Q: The target is a phage tail assembly chaperone protein (TAC) from the Terrabacteria group, and the binder is an antibody Fv.

Target: MGKMGVTLELDRPRTLRYGMNALVKIEELTGKPISKLDLENISMKDLRTIVYGGLFHEDKSLTPEVVGNLIDEYSSMETVAEKLGKAMELAFGGGKSKRPAVKKNKEENGALTDS

Starting design: VH: EVQLVESGAEVKKPGSSVKVSCKASGDTFSNSVISWVRQAPGQGLEWMGGIIPEFGTINYAQKFQGRVTITADESTSTAYMELSSLRSEDTAVYYCARESLFPFLLLNTNKNAYVWGQGTTVTVSS VL: QSALTQPASVSGSLGQSVTISCTGSSSDIGDLKYVSWYQQHPGKAPNLMIYDTTRYSGVSNRFSGSKSGNTASLTISGLQAEDEADYYCSSRASYSTWVFGGGTKLTVL

Co-folded model of the target and the binder:
Amino acid sequence: MGKMGVTLELDRPRTLRYGMNALVKIEELTGKPISKLDLENISMKDLRTIVYGGLFHEDKSLTPEVVGNLIDEYSSMETVAEKLGKAMELAFGGGKSKRPAVKKNKEENGALTDS
Amino acid sequence: EVQLVESGAEVKKPGSSVKVSCKASGDTFSNSVISWVRQAPGQGLEWMGGIIPEFGTINYAQKFQGRVTITADESTSTAYMELSSLRSEDTAVYYCARESLFPFLLLNTNKNAYVWGQGTTVTVSS
Amino acid sequence: QSALTQPASVSGSLGQSVTISCTGSSSDIGDLKYVSWYQQHPGKAPNLMIYDTTRYSGVSNRFSGSKSGNTASLTISGLQAEDEADYYCSSRASYSTWVFGGGTKLTVL
Repeated sequence: MGKMGVTLELDRPRTLRYGMNALVKIEELTGKPISKLDLENISMKDLRTIVYGGLFHEDKSLTPEVVGNLIDEYSSMETVAEKLGKAMELAFGGGKSKRPAVKKNKEENGALTDS
Repeated sequence: EVQLVESGAEVKKPGSSVKVSCKASGDTFSNSVISWVRQAPGQGLEWMGGIIPEFGTINYAQKFQGRVTITADESTSTAYMELSSLRSEDTAVYYCARESLFPFLLLNTNKNAYVWGQGTTVTVSS
Repeated sequence: QSALTQPASVSGSLGQSVTISCTGSSSDIGDLKYVSWYQQHPGKAPNLMIYDTTRYSGVSNRFSGSKSGNTASLTISGLQAEDEADYYCSSRASYSTWVFGGGTKLTVL
């Protein structure tokens, strides 16, 4: 279940999947572990790199630039964001999974009063 | 620490339009979906549509296609929903809601992944 | 699109457990779809309680979500007076659609 990927329709159906090797590839190219990426303000460059990392397991001939071209020609950023979100949820599922160590409870004082 | 503040209550006549604003404080619209959900008195929640400001993507619920217009102004971190050709059954509380594009990594550690405005009451009566 | 079906009301006594169901089609609830649960007190905006099966930040562990087949369930244990509210399930297959159930009024006896 947590090992499943999500189909992203590009030049052909491709599988987004975020295992250890995807995470390593993303860290290598962005210069930081995914836990240190600002997921509330992620750049288009980092977003493209994250998508590329998720496709790498299936096709090692891809580059981030080729992935960008495939998105432009066959998909959309809205579709990519939706599929990426689902793929990462499958990989890291909930707050108790094996996902990268994001700092827990940075805003842990009562939800309704934190502003 | 995102808060959504909506514009004030409106009383409208049938056939007119209403435009409700939703201003995000704290952070901007980065990595956000801004949705509009309404609730008629004594009724359930009903999604009207939403916008992804960074992508320029706008989606409308089929029921409201042709009557609703959703826009955003990134420079002011404000989203707008305009509903035209108002009818008495459009009397409702109109909520805006912010959802992170990538909520799964944030849900149990970040209260900003889902934030709702306080609601705007729109009353349509002759 | 298919509607999400919830019971109109459920009740339970202080300290008991109650389960609220949410049933839909496979396109609304099945694998790779996530169902969320919202709590709404009178005159207030909805509050996210459960995203799929994960408690939202700050939500009591008395609330738990589960999903099996085309049914999602919200279980509230150790019922307290403040749990009396309306509860909505929702499904979001994509950013182009967001479906809510009809809501369930929980009465704490």

How does this design sit on the target?

A: Its heavy chain (HC) supplies most of the contacts. With each chain numbered sequentially, HC Phe55 rests on target Met44, Met77 and Glu78, and HC Phe102 on target Leu47, Ala81 and Leu84, all in helices. HC Arg98 forms a salt bridge to Glu40 in a target loop. From the light chain (LC), Tyr95 lies against target Glu78, Ala81 and Glu82. These structures and every effect on binding come from computation, not experiment.

Q: Taking the best design so far as the parent each time, what does LC T54V do?

A: LC Thr54, in CDR-L2, only grazes target Gly94. The mutation is predicted to be harmless, with no gain, so the parent stays. Valine finds no steady contact, and although the pose shifts, this position seems to contribute little.

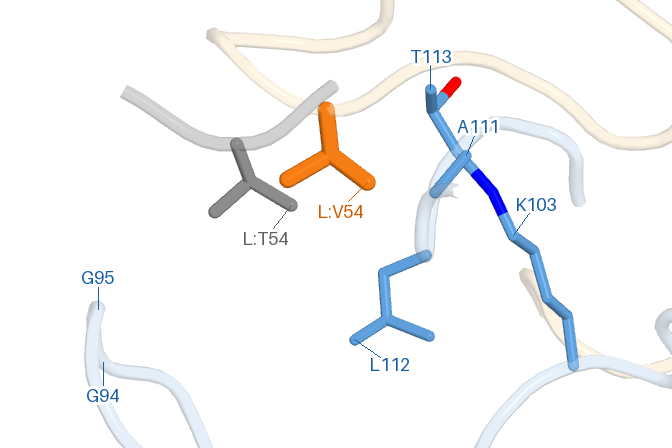
LC T54V, with the old side chain gray, the new one orange and target residues, including Gly94, Gly95 and Lys103, blue. In every panel, a dashed line is a polar contact in that particular model; the text follows the consensus of the predictions, so the two can differ.

Q: What about LC Y95F?

A: Besides packing on the target helix, LC Tyr95 in CDR-L3 hydrogen-bonds through its backbone to target Glu82. Predicted affinity is about level, and tyrosine is kept. Phenylalanine still lies on target Glu78 and Glu82, without that bond or the Ala81 contact, which suggests that the ring matters more than its hydroxyl.

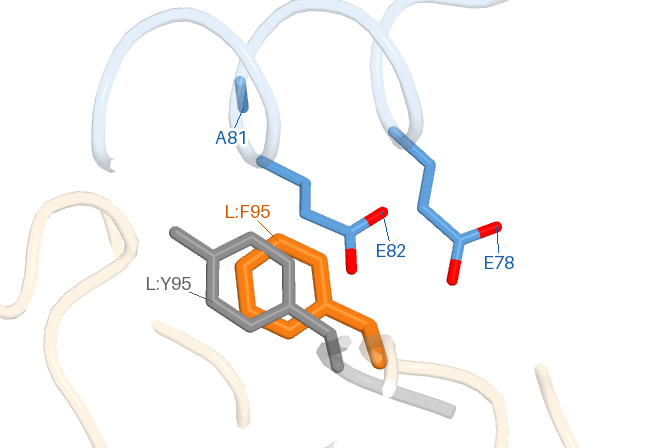
LC Y95F beside target Glu78, Ala81 and Glu82.

Q: How does HC T109S fare?

A: HC Thr109, in CDR-H3, has no lasting contact with the target. The mutant is less likely to bind, by the model, and is set aside. It cannot be placed reliably, so contacts offer no explanation. Threonine's branched side chain may help shape the loop.

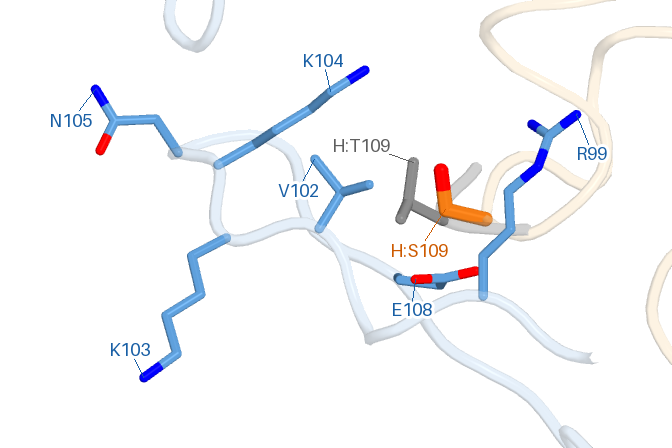
HC T109S with target residues including Arg99, Lys103 and Glu108.

Q: And HC F104E, in the same loop?

A: HC Phe104 lies across target Gly85, Met88 and Glu89. Predicted affinity rises sharply, and this mutant becomes the parent. Glutamate still meets Gly85 and Glu89 and adds a hydrogen bond to the backbone of target Lys86. The pose shifts, bringing HC Thr28 onto target Glu40, HC Glu54 onto target Met44 and HC Phe55 onto target Leu47, while HC Leu105 leaves target Phe92. A flexible polar side chain may let the whole binder seat better than a bulky ring does.

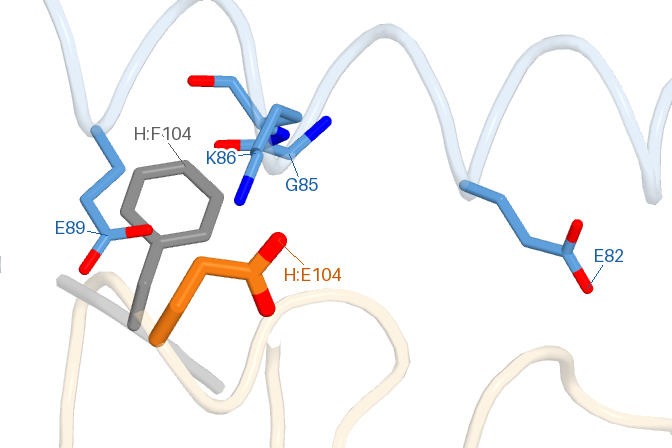
HC F104E near target Gly85, Lys86 and Glu89, with the old binder laid onto the new pose.

Q: What happens with LC S96I?

A: LC Ser96, in CDR-L3, just brushes target Glu78 and Glu82. The mutant is expected to be a much weaker binder and is dropped. Isoleucine makes no steady contact, and the shifted pose loses the hydrogen bonds from HC Asn59 to target Glu78 and from LC Tyr95 to target Glu82. The added bulk probably disturbs this polar patch.

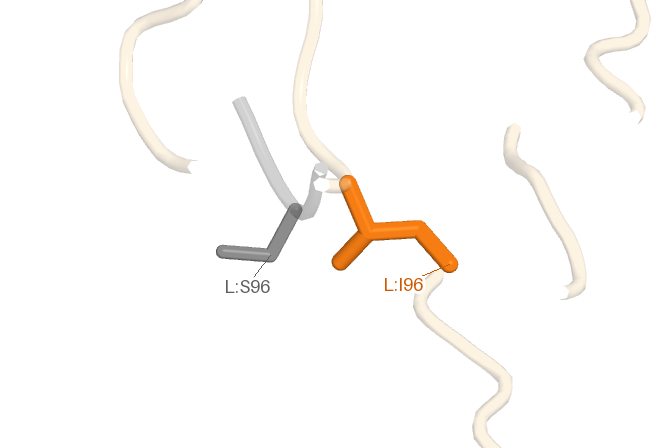
LC S96I, with the old binder laid onto the new pose and no target residue close enough to draw.

Q: What does the model make of HC S100D?

A: HC Ser100, in CDR-H3, hydrogen-bonds to target Glu40. The mutation is computed to be highly unfavorable, so serine stays. No dependable pose emerges, but aspartate would plausibly put a negative charge against Glu40 where a hydrogen-bond donor belongs.

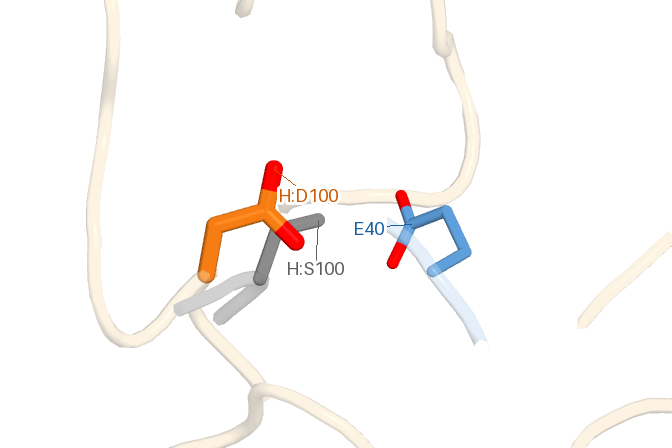
HC S100D by target Glu40, with the mutant laid onto the parent's pose.

Q: How about HC E104Y?

A: HC Glu104 touches target Gly85 and Glu89 and bonds to the Lys86 backbone. With tyrosine, predicted affinity falls steeply, and the parent stands. The ring packs only on Glu89, and as the pose moves, HC Phe55 comes off target Leu47. Both phenylalanine and tyrosine trail glutamate, so an aromatic ring appears to fit poorly here, even with a polar tip.

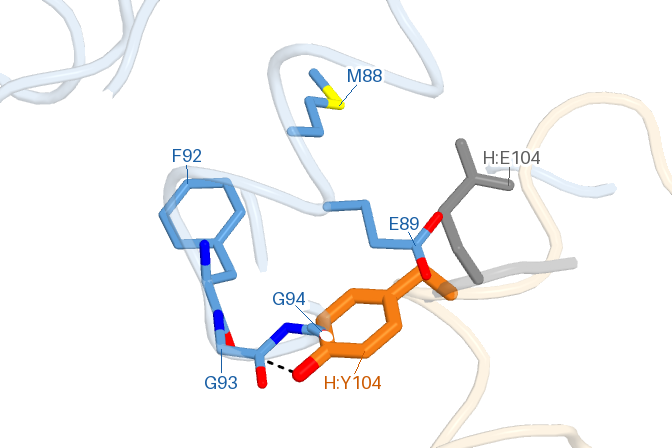
HC E104Y near target Met88, Glu89 and Phe92, with the old binder laid onto the new pose.

Q: What follows from HC F102E?

A: In the parent, HC Phe102 of CDR-H3 nestles among target Leu39, Ala81, Leu84 and Gly85. The mutation is predicted to be very harmful and is not kept. The model finds no convincing placement for the mutant. This patch is nonpolar, so glutamate would likely give up the ring's packing and bury a charge with no partner.

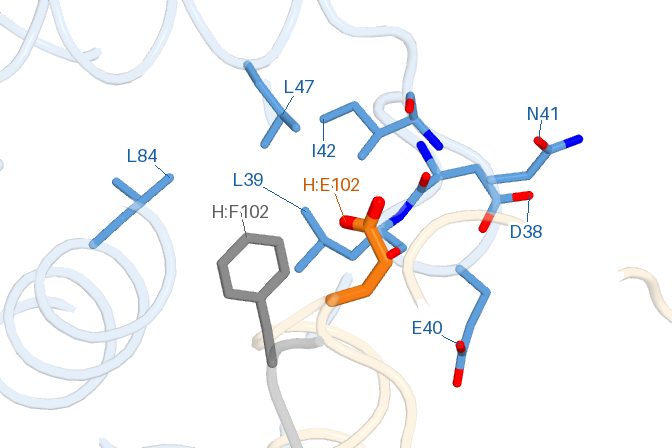
HC F102E among target Leu39, Leu47 and Leu84, with the mutant laid onto the parent's pose.

Q: And LC Y95H?

A: LC Tyr95 still covers target Glu78, Ala81 and Glu82. This mutant is expected to be a weaker binder, so tyrosine remains. In a shifted pose, histidine keeps the glutamate contacts and the backbone bond to Glu82 but misses Ala81. Phenylalanine also misses Ala81 at no apparent cost, so the smaller, more polar ring is the likelier cause.

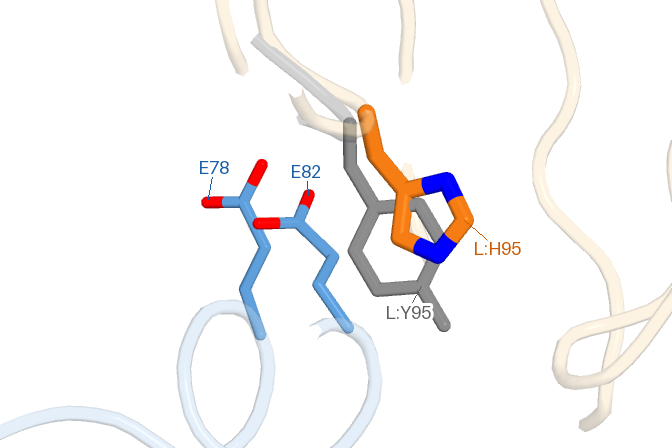
LC Y95H against target Glu78 and Glu82, with the old binder laid onto the new pose.

Q: What does HC E54M do?

A: HC Glu54, in CDR-H2, leans on target Met44. The mutation is computed to be favorable and joins HC F104E in the parent. The pose adjusts, and methionine reaches target Ser43 as well as Met44. An uncharged, flexible side chain is probably a better neighbor for the target's methionine than a carboxylate is.

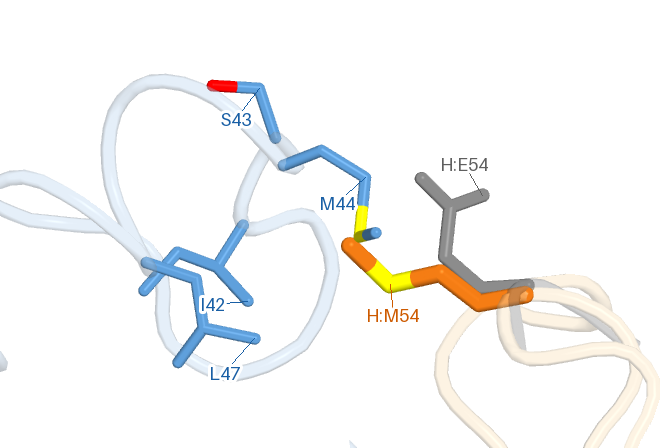
HC E54M with target Ile42, Ser43, Met44 and Leu47.

Q: Where does LC Y95D come out?

A: The LC Tyr95 ring spans target Glu78, Ala81 and Glu82. By the model, the mutant is far less likely to bind, and the parent is unchanged. Aspartate holds no steady contact, and the altered pose also breaks the bond from HC Asp27 to target Asn41. Losing the ring and facing the glutamates with a like charge probably both contribute.

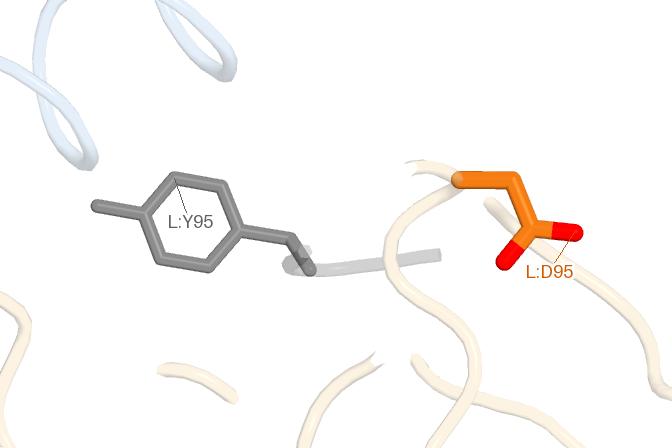
LC Y95D, with the old binder laid onto the new pose and no target residue within drawing range.

Q: What about HC E104Q?

A: In the current parent, HC Glu104 rests on target Gly85 and Glu89. Predicted affinity hardly moves, and glutamate is retained. Glutamine makes the same contacts, implying that the advantage over aromatic residues comes from shape and polarity, with no need for negative charge.

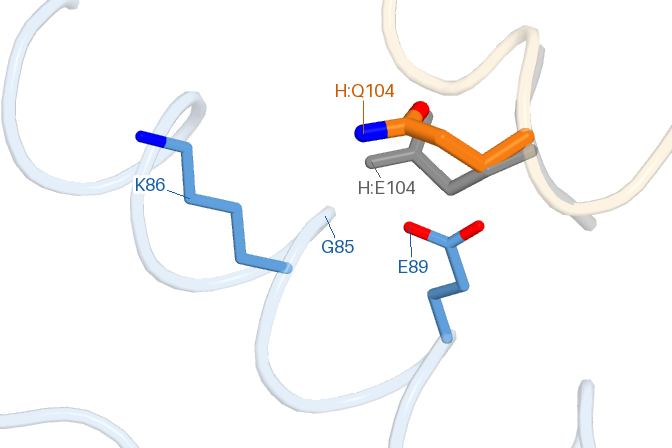
HC E104Q beside target Gly85, Lys86 and Glu89.

Q: How does HC N31L fare?

A: HC Asn31, in CDR-H1, sits against target Glu40 and Asn41 and hydrogen-bonds to the Ile42 backbone. Predicted affinity falls a long way, so asparagine stays. Leucine touches the same residues, but its side chain cannot make that bond, and the shifted pose separates HC Asp27 from target Asn41. Packing alone seems a poor substitute for polar pairing along this loop.

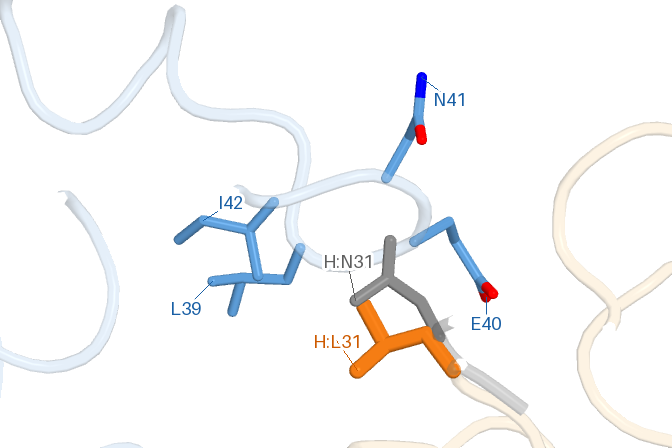
HC N31L alongside target Leu39, Glu40, Asn41 and Ile42.

Q: And nearby HC D27L?

A: HC Asp27, also in CDR-H1, hydrogen-bonds to target Asn41. The mutation is computed to be neutral and is not carried forward. Leucine has no steady partner, while HC Thr28 trades its packing on target Glu40 for a bond to that residue's backbone. The Asp27 bond looks dispensable, or perhaps the rearrangement compensates.

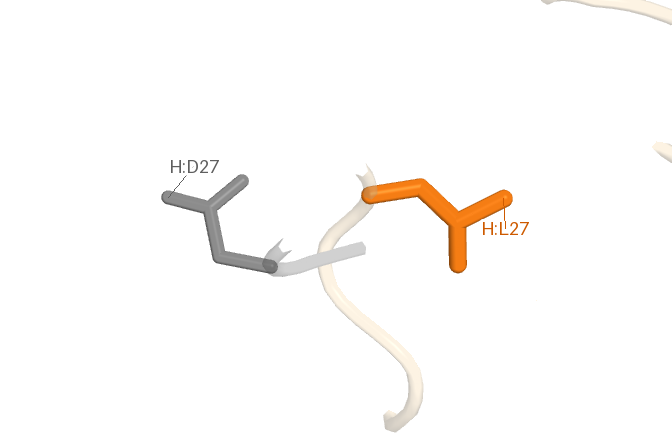
HC D27L, with the old binder laid onto the new pose and no target residue near enough to show.

Q: What happens with HC L107V?

A: HC Leu107, in CDR-H3, makes no steady contact with the target. The mutation is predicted to be helpful, and this mutant becomes the parent. Valine has no steady contact either, but the pose shifts and HC Phe102 gains packing on target Met88. The effect is presumably indirect, with the shorter, branched side chain changing how the loop presents Phe102.

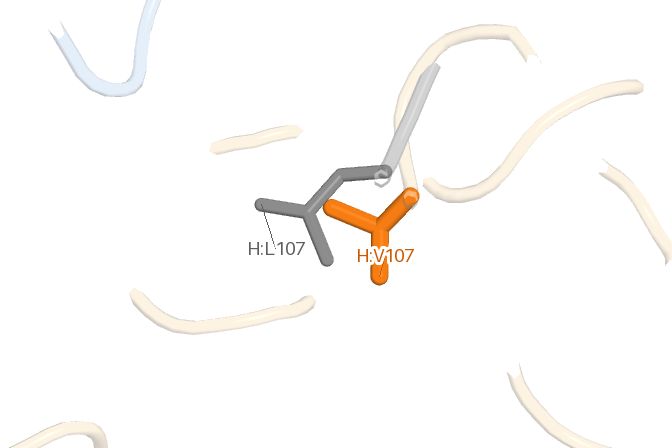
HC L107V, with the old binder laid onto the new pose and no target residue close enough to draw.

Q: What does the model say of LC Y34H?

A: LC Tyr34, in CDR-L1, now only skims target Lys86 and Glu89. The model rates the mutant about as likely to bind as the parent, which is kept. Histidine hydrogen-bonds to Glu89, but that target residue also ends up near the like charge of HC Glu104, so the effects may cancel.

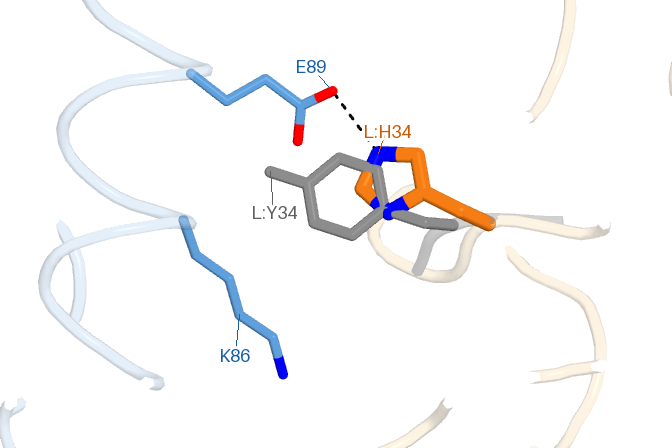
LC Y34H near target Lys86 and Glu89.

Q: How about HC N110S?

A: HC Asn110, in CDR-H3, hydrogen-bonds to target Glu40. The mutation is predicted to be harmless but no improvement, so asparagine remains. Serine scarcely reaches Glu40 in the shifted pose. HC Arg98 and Ser100 may already satisfy that carboxylate well enough.

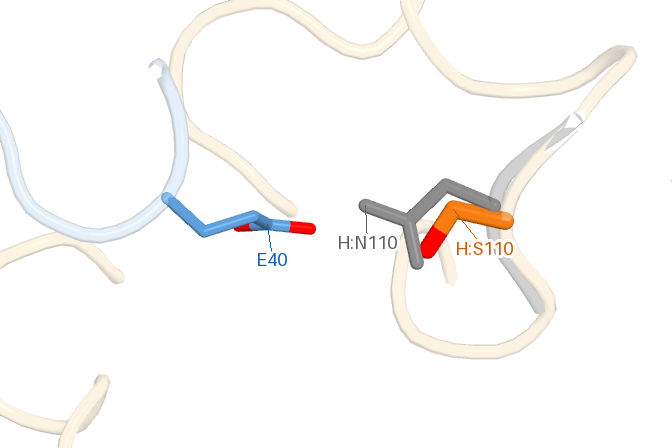
HC N110S by target Glu40, with the old binder laid onto the new pose.

Q: Which design ranks highest overall?

A: The one carrying HC E54M, F104E and L107V, with the LC unchanged. It is expected to be a much stronger binder than the start, and its interface is modelled with confidence.

Final design: VH: EVQLVESGAEVKKPGSSVKVSCKASGDTFSNSVISWVRQAPGQGLEWMGGIIPMFGTINYAQKFQGRVTITADESTSTAYMELSSLRSEDTAVYYCARESLFPELLVNTNKNAYVWGQGTTVTVSS VL: QSALTQPASVSGSLGQSVTISCTGSSSDIGDLKYVSWYQQHPGKAPNLMIYDTTRYSGVSNRFSGSKSGNTASLTISGLQAEDEADYYCSSRASYSTWVFGGGTKLTVL

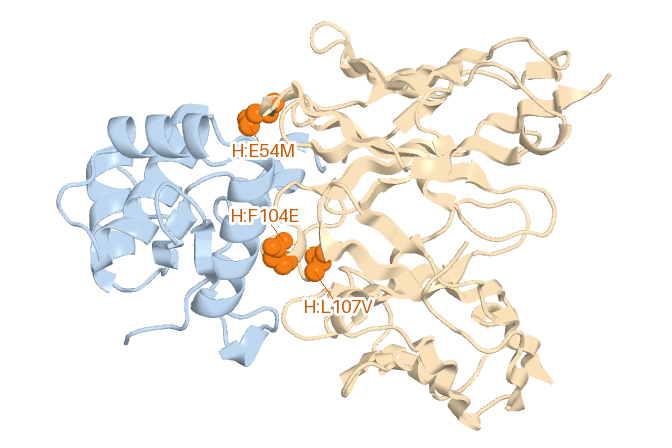
The whole final complex, with the target pale blue, the binder pale orange and the side chains that differ from the start as orange spheres.

Q: What does this target want from a binder?

A: The predictions favor a hydrophobic center. HC Phe102 packs among target Leu39, Leu47, Ala81, Leu84 and Met88, with HC Phe55 alongside and a nonpolar residue at HC 54 against target Met44. They also favor a large aromatic ring at LC 95, over target Glu78 and Glu82, and a flexible polar residue, glutamate or glutamine, at HC 104, over target Gly85 and Glu89.

Along the target loop from Glu40 to Ile42, the model prefers hydrogen-bonding partners, notably HC Asn31 and Ser100, beside the salt bridge from HC Arg98. HC 27 and 110 each tolerate the substitution tried. CDR-H3 residues without steady target contacts count too, with valine preferred to leucine at HC 107 and threonine to serine at HC 109.

The predictions argue against acidic residues at HC 100, HC 102 or LC 95, aromatic rings at HC 104, and bulky nonpolar replacements for HC Asn31 or LC Ser96.